# Fitting a minibinder to the surface of FabG

The surface we want to cover is the edge of a beta sheet, flanked by helices and lined with leucines and aromatic rings. It belongs to FabG, the 3-oxoacyl-[acyl-carrier-protein] reductase of fatty acid synthesis, here from Enterobacteriaceae.

Our target: MTERIALVTGGSRGLGKNAALKLADKGVGILLTWNSSQQEALDVVREIEQKGMKAAALQLNVGDVTHFDAFARQVEEKLHEVWQRSSFDYLLNNAGVGLYAPLC

Our starting binder, 90 residues long: MSEEEMEELVRRLRLSARLVAALSRRFDFVAITVVEDPRGKFIGLVYPGGEVVPAPDEDQIRALERVVDEDPSLPESKRRRLREALEELR

Modelled complex:
Amino acid sequence: MTERIALVTGGSRGLGKNAALKLADKGVGILLTWNSSQQEALDVVREIEQKGMKAAALQLNVGDVTHFDAFARQVEEKLHEVWQRSSFDYLLNNAGVGLYAPLC
Amino acid sequence: MSEEEMEELVRRLRLSARLVAALSRRFDFVAITVVEDPRGKFIGLVYPGGEVVPAPDEDQIRALERVVDEDPSLPESKRRRLREALEELR
Repeated sequence: MTERIALVTGGSRGLGKNAALKLADKGVGILLTWNSSQQEALDVVREIEQKGMKAAALQLNVGDVTHFDAFARQVEEKLHEVWQRSSFDYLLNNAGVGLYAPLC
Repeated sequence: MSEEEMEELVRRLRLSARLVAALSRRFDFVAITVVEDPRGKFIGLVYPGGEVVPAPDEDQIRALERVVDEDPSLPESKRRRLREALEELR
């Protein structure tokens, strides 16, 4: 069985952190993002590693679309570095509040 | 919800969709977007071709499972992967 990997945006605190920890409890590797506090993100990574799962963190400002292509390349590099993979399985996108139809 | 809150919400959803689009150019994944109203917390689902489910008074995971099960635009392989992701979050 291939290890499952989740990318969790905003995973250093709040709902994103809680979801990342739940997924790690289920045996899912975690790549999480932080915007303003790297230390909070590293603390979550350490907590997940203590559960026996691989984890890593990347900086992302979800409000700055001009960085999204570079972020995707950083994701590819981190997946290779930590998991020796070229893709991940789940995106948990902690984007905000809405009740509307999809924008895509 | 006020008009200003609705406009901010739409703006945040558009940013989320842009991120999904950028990642989808390189990766094959299923996405769940967490959506909160201004006063509370709930889970919405946004995946390529999916809809956000407004269910503040219901089991949010169950509501999302229904949307996934009923979306005719989902390939079965993606439907299965979304069910798996929702079970992991339960």

All the structures are modeled, so take every effect on binding as a prediction, not a measurement.

The binder's first strand pairs with the target's backbone from Asp89 to Asn93. Its first helix lies against target Phe68 and Phe71, and its third against target Leu23 and Tyr90. Mutations are always in the binder, and this design is our first lead.

## Step 1: Positions 16 and 22

We change serine 16 to methionine and alanine 22 to leucine, both in the first helix. The serine hydrogen-bonds to target Asn93, and the alanine touches target Phe68. For this binder, predicted association is disfavored relative to the current lead, which stays.

Met16 spreads along target Asn93 to Ala95 and Leu22 reaches target Asp69, but the binder shifts, and its Leu23 leaves target Leu7 and Phe71. The new side chains may unseat the helix.

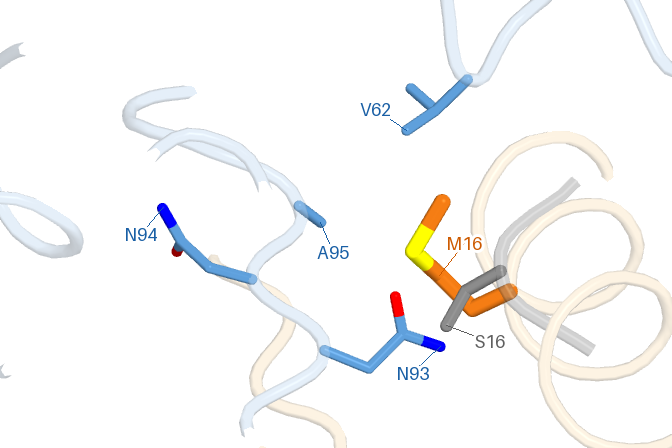
Serine 16 (gray) to methionine (orange), with target Val62, Asn93, Asn94 and Ala95 in blue. Dashes in these pictures mark polar contacts in a single prediction; some don't hold up in repeat predictions, and the text doesn't count them.

## Step 2: Positions 35 and 88

Next come valine 35 to proline and glutamate 88 to glutamine. The valine, in the first strand, only grazes FabG. The glutamate, in the third helix, forms a salt bridge with target Arg4 and contacts target Leu23 and Lys26. Set against the current lead, the variant shows inferior modeled binding.

Gln88 finds no lasting contact, and proline, lacking a backbone NH, may distort the strand. Either could be responsible.

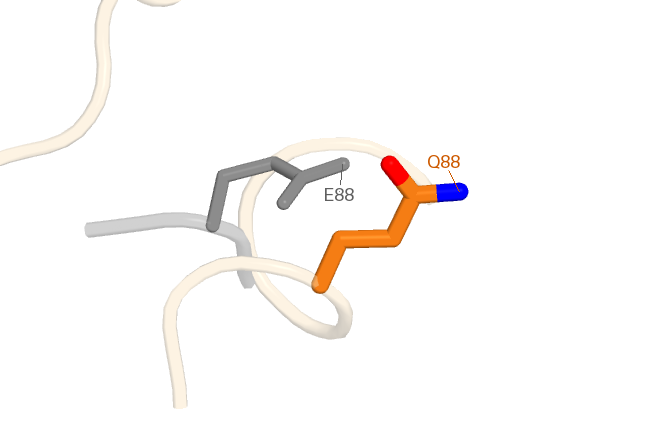
Glutamate 88 to glutamine, with the old binder overlaid on the new pose and no target residue near enough to draw.

## Step 3: Positions 22 and 81

Alanine 22 to leucine returns, beside target Phe68, now with arginine 81 to valine, where the third helix brushes target Phe88 to Tyr90. In the model, the binder appears to bind less tightly.

Val81 makes no stable contact. Leu22 again reaches target Asp69, and the binder shifts and loses the same packing as in step 1, which casts suspicion on the leucine.

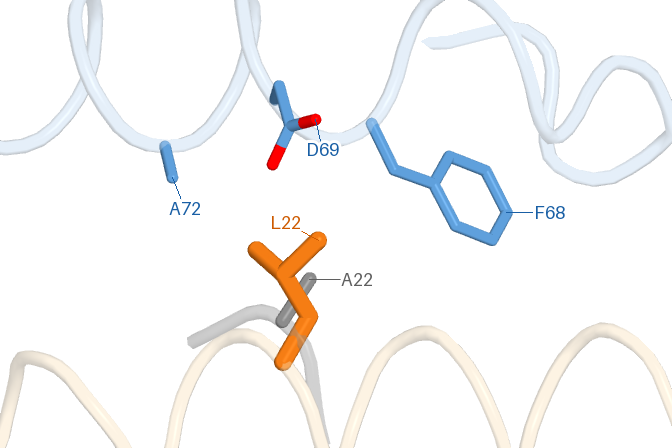
Alanine 22 to leucine, beside target Phe68, Asp69 and Ala72.

## Step 4: Positions 41 and 85

Now take lysine 41 to arginine, in the second strand, and alanine 85 to valine, in the third helix. The lysine has no regular partner, while the alanine rests on target Tyr90. The predicted effect on binding is about neutral, and we keep the current lead.

Arg41 stays free, and Val85 still touches only that tyrosine. The pose shifts, but valine seems too short to reach anything new.

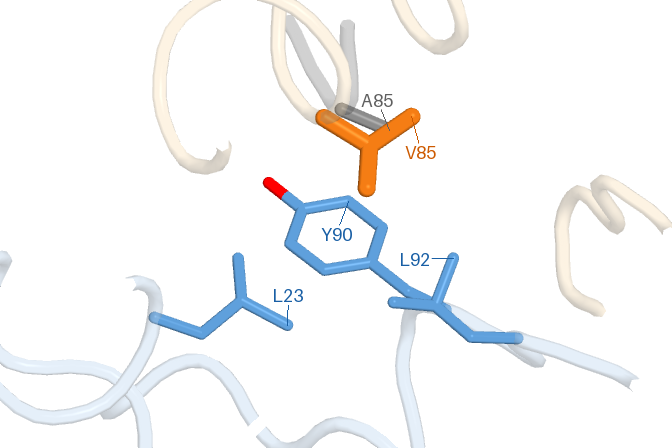
Alanine 85 to valine, near target Leu23, Tyr90 and Leu92.

## Step 5: Positions 22 and 36

We try alanine 22 to glutamate, against target Phe68, and glutamate 36 to lysine, where the first strand meets target Leu15, Gly96 and Val97. Should these be adopted, we expect FabG to be held about equally tightly, so the current lead stands.

Lys36 hydrogen-bonds to target Asn94. Glu22, however, sits near the like charge of target Asp69, which loses its salt bridge to binder Arg25. Gains and losses may cancel.

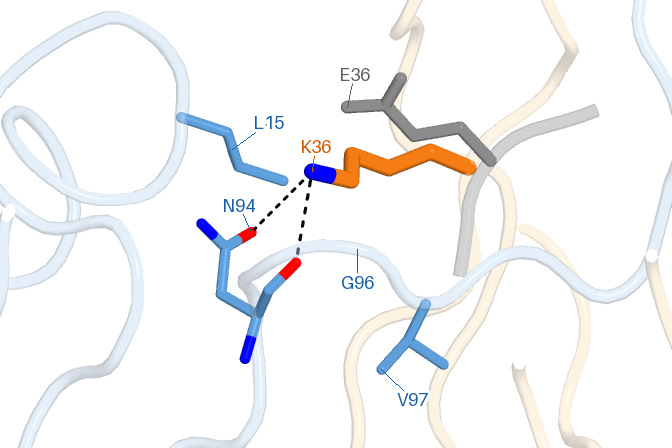
Glutamate 36 to lysine, among target Leu15, Asn94, Gly96 and Val97.

## Step 6: Positions 33 and 85

Consider threonine 33 to valine, in the first strand against target Asn93, with alanine 85 to phenylalanine, on target Tyr90. By the model's reckoning, this is a stronger binder, and it becomes the current lead.

Val33 keeps the same neighbor, while Phe85 spans target Leu23, Tyr90, Leu91 and Leu92. The ring plausibly covers hydrophobic surface that alanine and valine cannot reach, though we can't separate the two mutations.

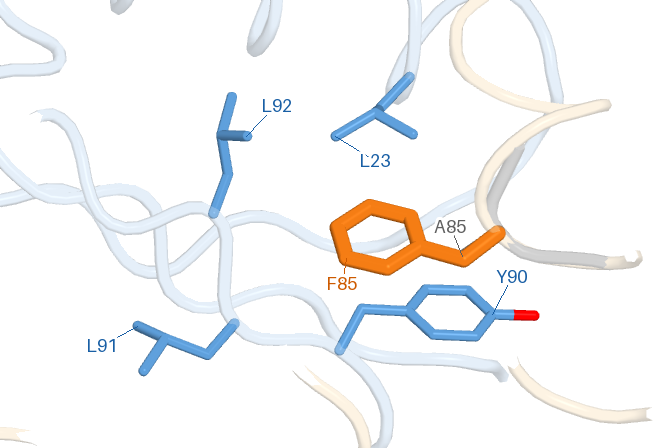
Alanine 85 to phenylalanine, with target Leu23, Tyr90, Leu91 and Leu92.

## Step 7: Positions 19 and 31

Here we change leucine 19 to glutamate and alanine 31 to methionine. The leucine projects from the first helix onto target Phe68 and Phe71, the alanine from the first strand onto target Leu91. Predicted association is strongly disfavored relative to the current lead.

Glu19 loses target Phe71, Met31 adds target Asn93, and the binder moves. Burying a charge among aromatic rings is probably costly, and methionine may add crowding.

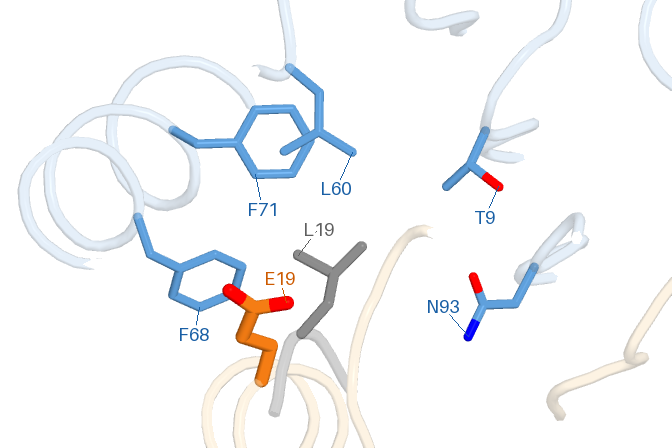
Leucine 19 to glutamate, facing target Leu60, Phe68 and Phe71.

## Step 8: Positions 19 and 29

What about leucine 19 to alanine, at the same rings, with phenylalanine 29 to leucine, in a loop against target Phe88 and Leu91? Set against the current lead, computed binding is far inferior.

The model cannot place this binder reliably, so we have no contacts to read. Shrinking both hydrophobic side chains may remove too much packing.

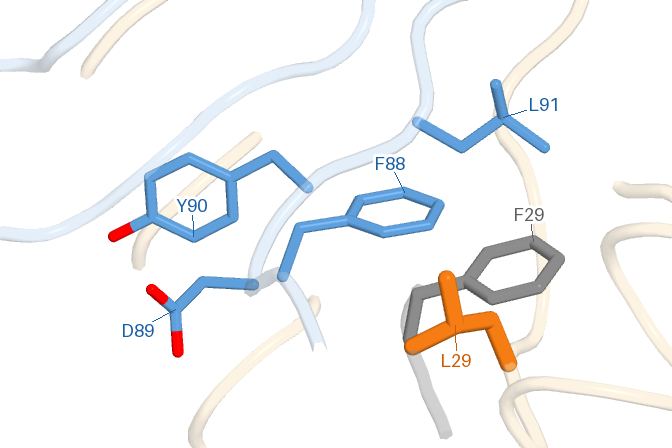
Phenylalanine 29 to leucine, with target Phe88 through Leu91.

## Step 9: Position 34

We change valine 34 to glutamine, at a strand position whose backbone pairs with target Asn93 and Ala95. The modeled binder appears to bind more tightly, and we carry it forward as the current lead.

Gln34 preserves the pairing and adds side-chain contact with target Leu92 and Asn94. A longer arm with a polar tip seems to suit this partly polar spot.

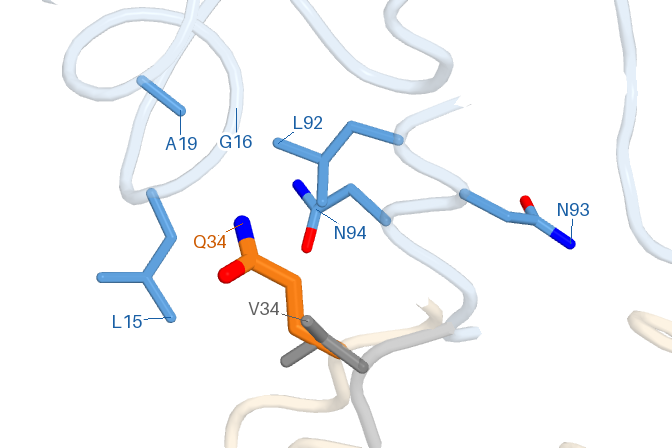
Valine 34 to glutamine, near target Leu15, Leu92, Asn93 and Asn94.

## Step 10: Position 89

Next is leucine 89 to valine, in the third helix. The leucine touches target Leu23 and Leu92, and its backbone hydrogen-bonds to target Lys22. The predicted effect on binding is strongly negative.

Val89 keeps the other contacts but misses target Leu92. With only one mutation involved, we can infer that reach matters here, though valine's poorer fit to helices may contribute.

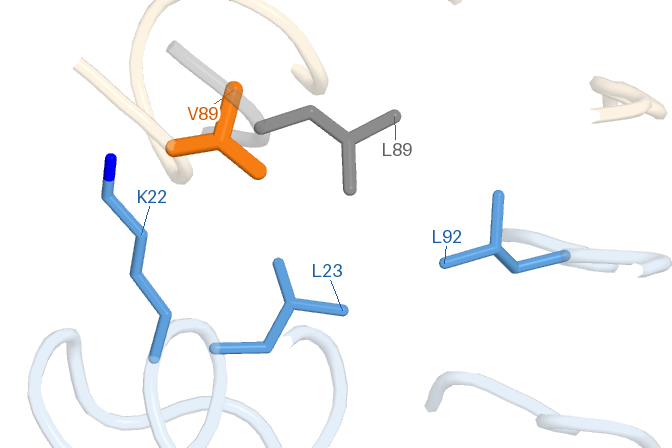
Leucine 89 to valine, beside target Lys22, Leu23 and Leu92.

## Step 11: Positions 19 and 85

We pair leucine 19 to alanine, at target Phe68 and Phe71, with phenylalanine 85 to leucine, over target Tyr90 to Leu92. Should these be adopted, FabG is expected to be held far more weakly.

Ala19 lets go of target Phe71, and Leu85 of target Leu91. Thinner packing on both sides of the sheet is the likely cause.

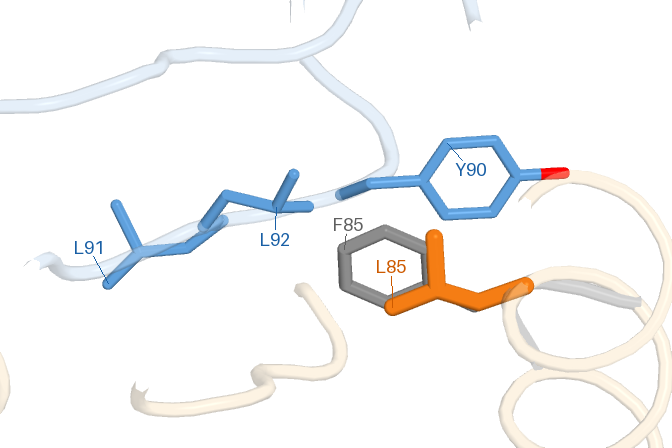
Phenylalanine 85 to leucine, against target Tyr90, Leu91 and Leu92.

## Step 12: Positions 8 and 89

Now come glutamate 8 to threonine, where the first helix skims target Val97 and Gly98, and leucine 89 to glutamate, against target Leu23 and Leu92. By the model's reckoning, this binder is much weaker than the current lead.

Thr8 settles on target Val97, but Glu89 disengages. That echoes step 10, since a carboxylate should be a poor partner for leucines.

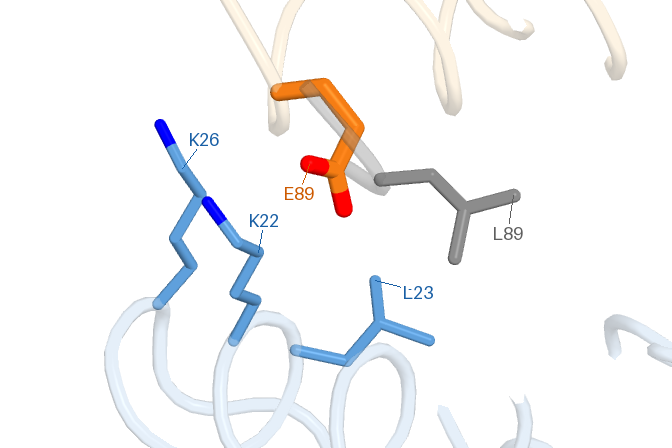
Leucine 89 to glutamate, with the old binder overlaid on the new pose, near target Lys22, Leu23 and Lys26.

## Step 13: Position 27

We turn to phenylalanine 27 to histidine. This loop residue nestles among target Ala72, Val75, Glu76, Leu79 and Ser86 to Phe88. For the binder carrying histidine, predicted association is disfavored relative to the current lead.

His27 hydrogen-bonds to the backbone of target Ser86 but gives up target Ala72, Val75 and Leu79. The polar bond apparently cannot repay the lost hydrophobic contact.

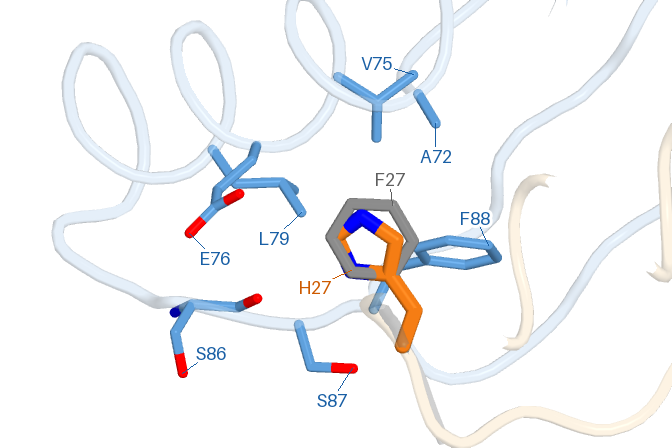
Phenylalanine 27 to histidine, among target Ala72, Val75, Glu76, Leu79, Ser86 and Phe88.

## Step 14: Positions 19 and 34

Take leucine 19 to tryptophan, on target Phe68 and Phe71, with glutamine 34 to tyrosine, on target Leu92 and Asn94. Compared with the current lead, modeled binding proves far inferior.

Trp19 adds target Leu60 and Val62, and Tyr34 reaches target Leu15 and Ala19 while leaving Asn94. Yet the first helix sheds other contacts with target Leu7, Phe68 and Gly96. Perhaps the larger rings displace their neighbors.

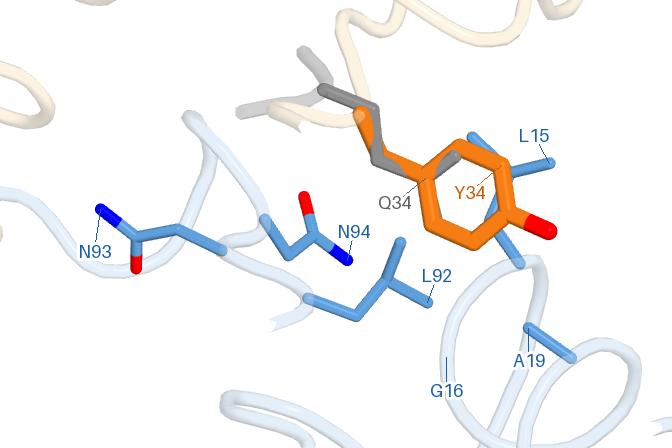
Glutamine 34 to tyrosine, near target Leu15, Ala19, Leu92 and Asn94.

## Step 15: Positions 41 and 88

We combine lysine 41 to arginine with glutamate 88 to leucine. The lysine now touches target Leu15, while the glutamate pairs with target Arg4 and leans on target Lys26. In the model, the binder appears to bind more tightly, so it becomes the current lead.

Arg41 has no lasting contact. Leu88 gives up the salt bridge and lies against target Leu23, Lys26, Val28 and Tyr90. That largely nonpolar packing is the likelier explanation, although neither mutation is tested alone.

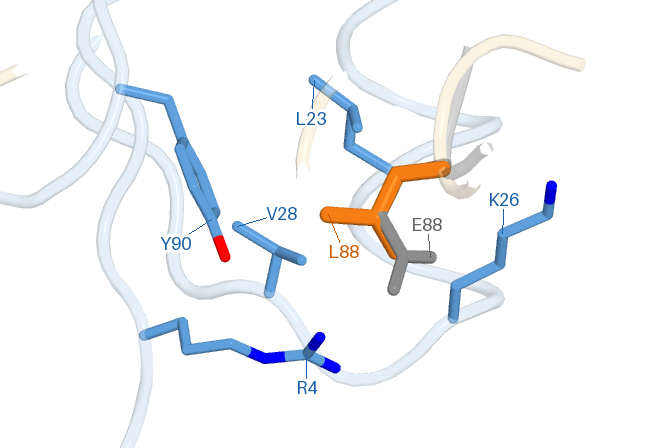
Glutamate 88 to leucine, with target Arg4, Leu23, Lys26, Val28 and Tyr90.

## Step 16: Positions 16 and 35

Next are serine 16 to alanine and valine 35 to alanine. The serine hydrogen-bonds to target Asn93, and the valine lightly brushes target Ala95 and Val97. The computed effect on binding is negative.

Ala35 remains peripheral, while Ala16 keeps only its backbone bond to that asparagine. The missing hydroxyl may be the cost, which would also fit step 1.

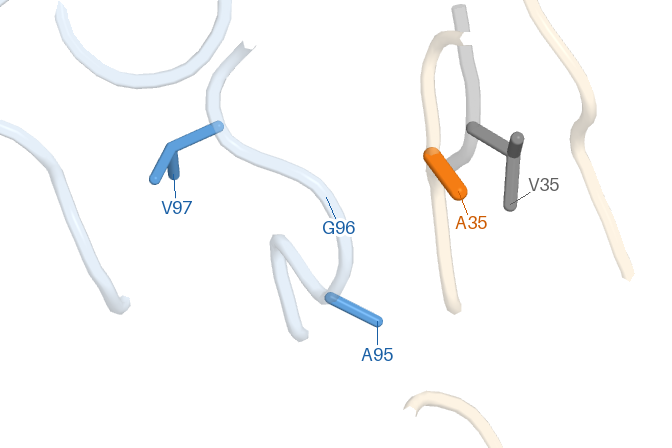
Valine 35 to alanine, beside target Ala95, Gly96 and Val97.

## Step 17: Positions 74 and 77

We try leucine 74 to isoleucine, in a loop, and serine 77 to arginine, in the third helix. Neither original residue engages FabG. Should these be adopted, the model expects the target to be held more weakly.

The replacements stay off the interface too, and the contacts don't explain the result.

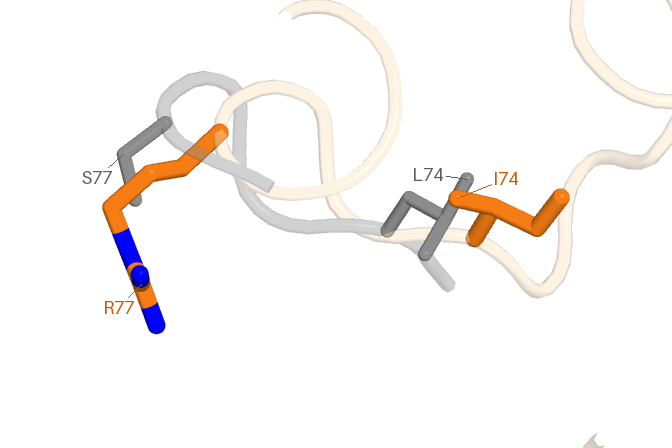
Leucine 74 to isoleucine and serine 77 to arginine, with no target residue close enough to show.

## Step 18: Positions 43 and 50

Here we have isoleucine 43 to methionine and glycine 50 to arginine, in the second and third strands, both off the interface. By the model's reckoning, this binder is weaker than the current lead.

Neither new residue takes hold of FabG. The binder's own fold might be disturbed, but the contacts offer no clear cause.

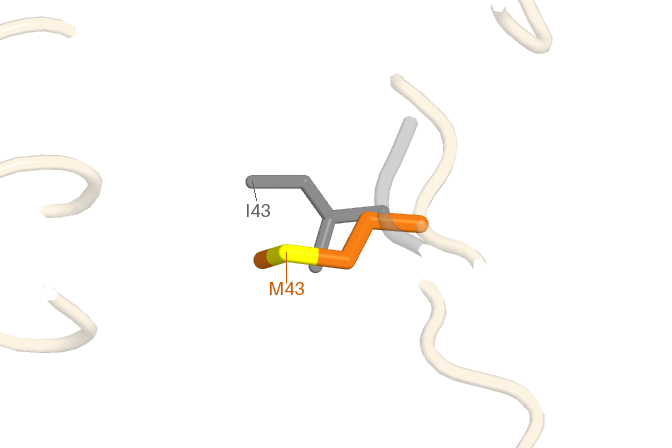
Isoleucine 43 to methionine, with no target residue within drawing range.

## What FabG asks of a binder

The best design comes from step 15 and is predicted to bind far better than the start. It carries threonine 33 to valine, glutamate 88 to leucine, valine 34 to glutamine, lysine 41 to arginine and alanine 85 to phenylalanine.

Its sequence: MSEEEMEELVRRLRLSARLVAALSRRFDFVAIVQVEDPRGRFIGLVYPGGEVVPAPDEDQIRALERVVDEDPSLPESKRRRLREFLELLR

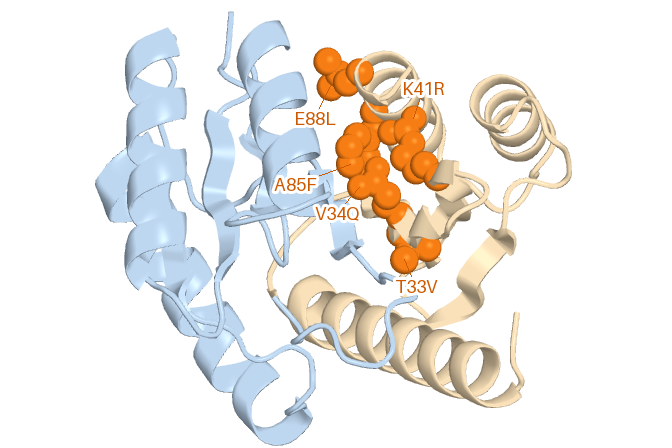
The final complex, with the target pale blue, the binder pale orange and side chains that differ from the start as orange spheres.

The predictions favor a strand that pairs with FabG's sheet edge through binder positions 30, 32 and 34, with glutamine at 34 reaching target Asn94. On one side, they favor binder Leu19 against target Phe68 and Phe71, phenylalanines at 27 and 29, and a serine at 16 for target Asn93. On the other, they favor binder Phe85, Leu88 and Leu89 over the hydrophobic patch around target Leu23, Tyr90 and Leu92. The evidence is cleanest at binder positions 27, 34 and 89, each changed alone.

In the binder, the predictions argue against charging or shortening Leu19 and Leu89, putting a polar ring at 27 or leucine at 22, and installing large rings at both 19 and 34. They favor hydrophobic side chains sized to fit on either side of the paired strand, with hydrogen-bonding partners for the target's asparagines.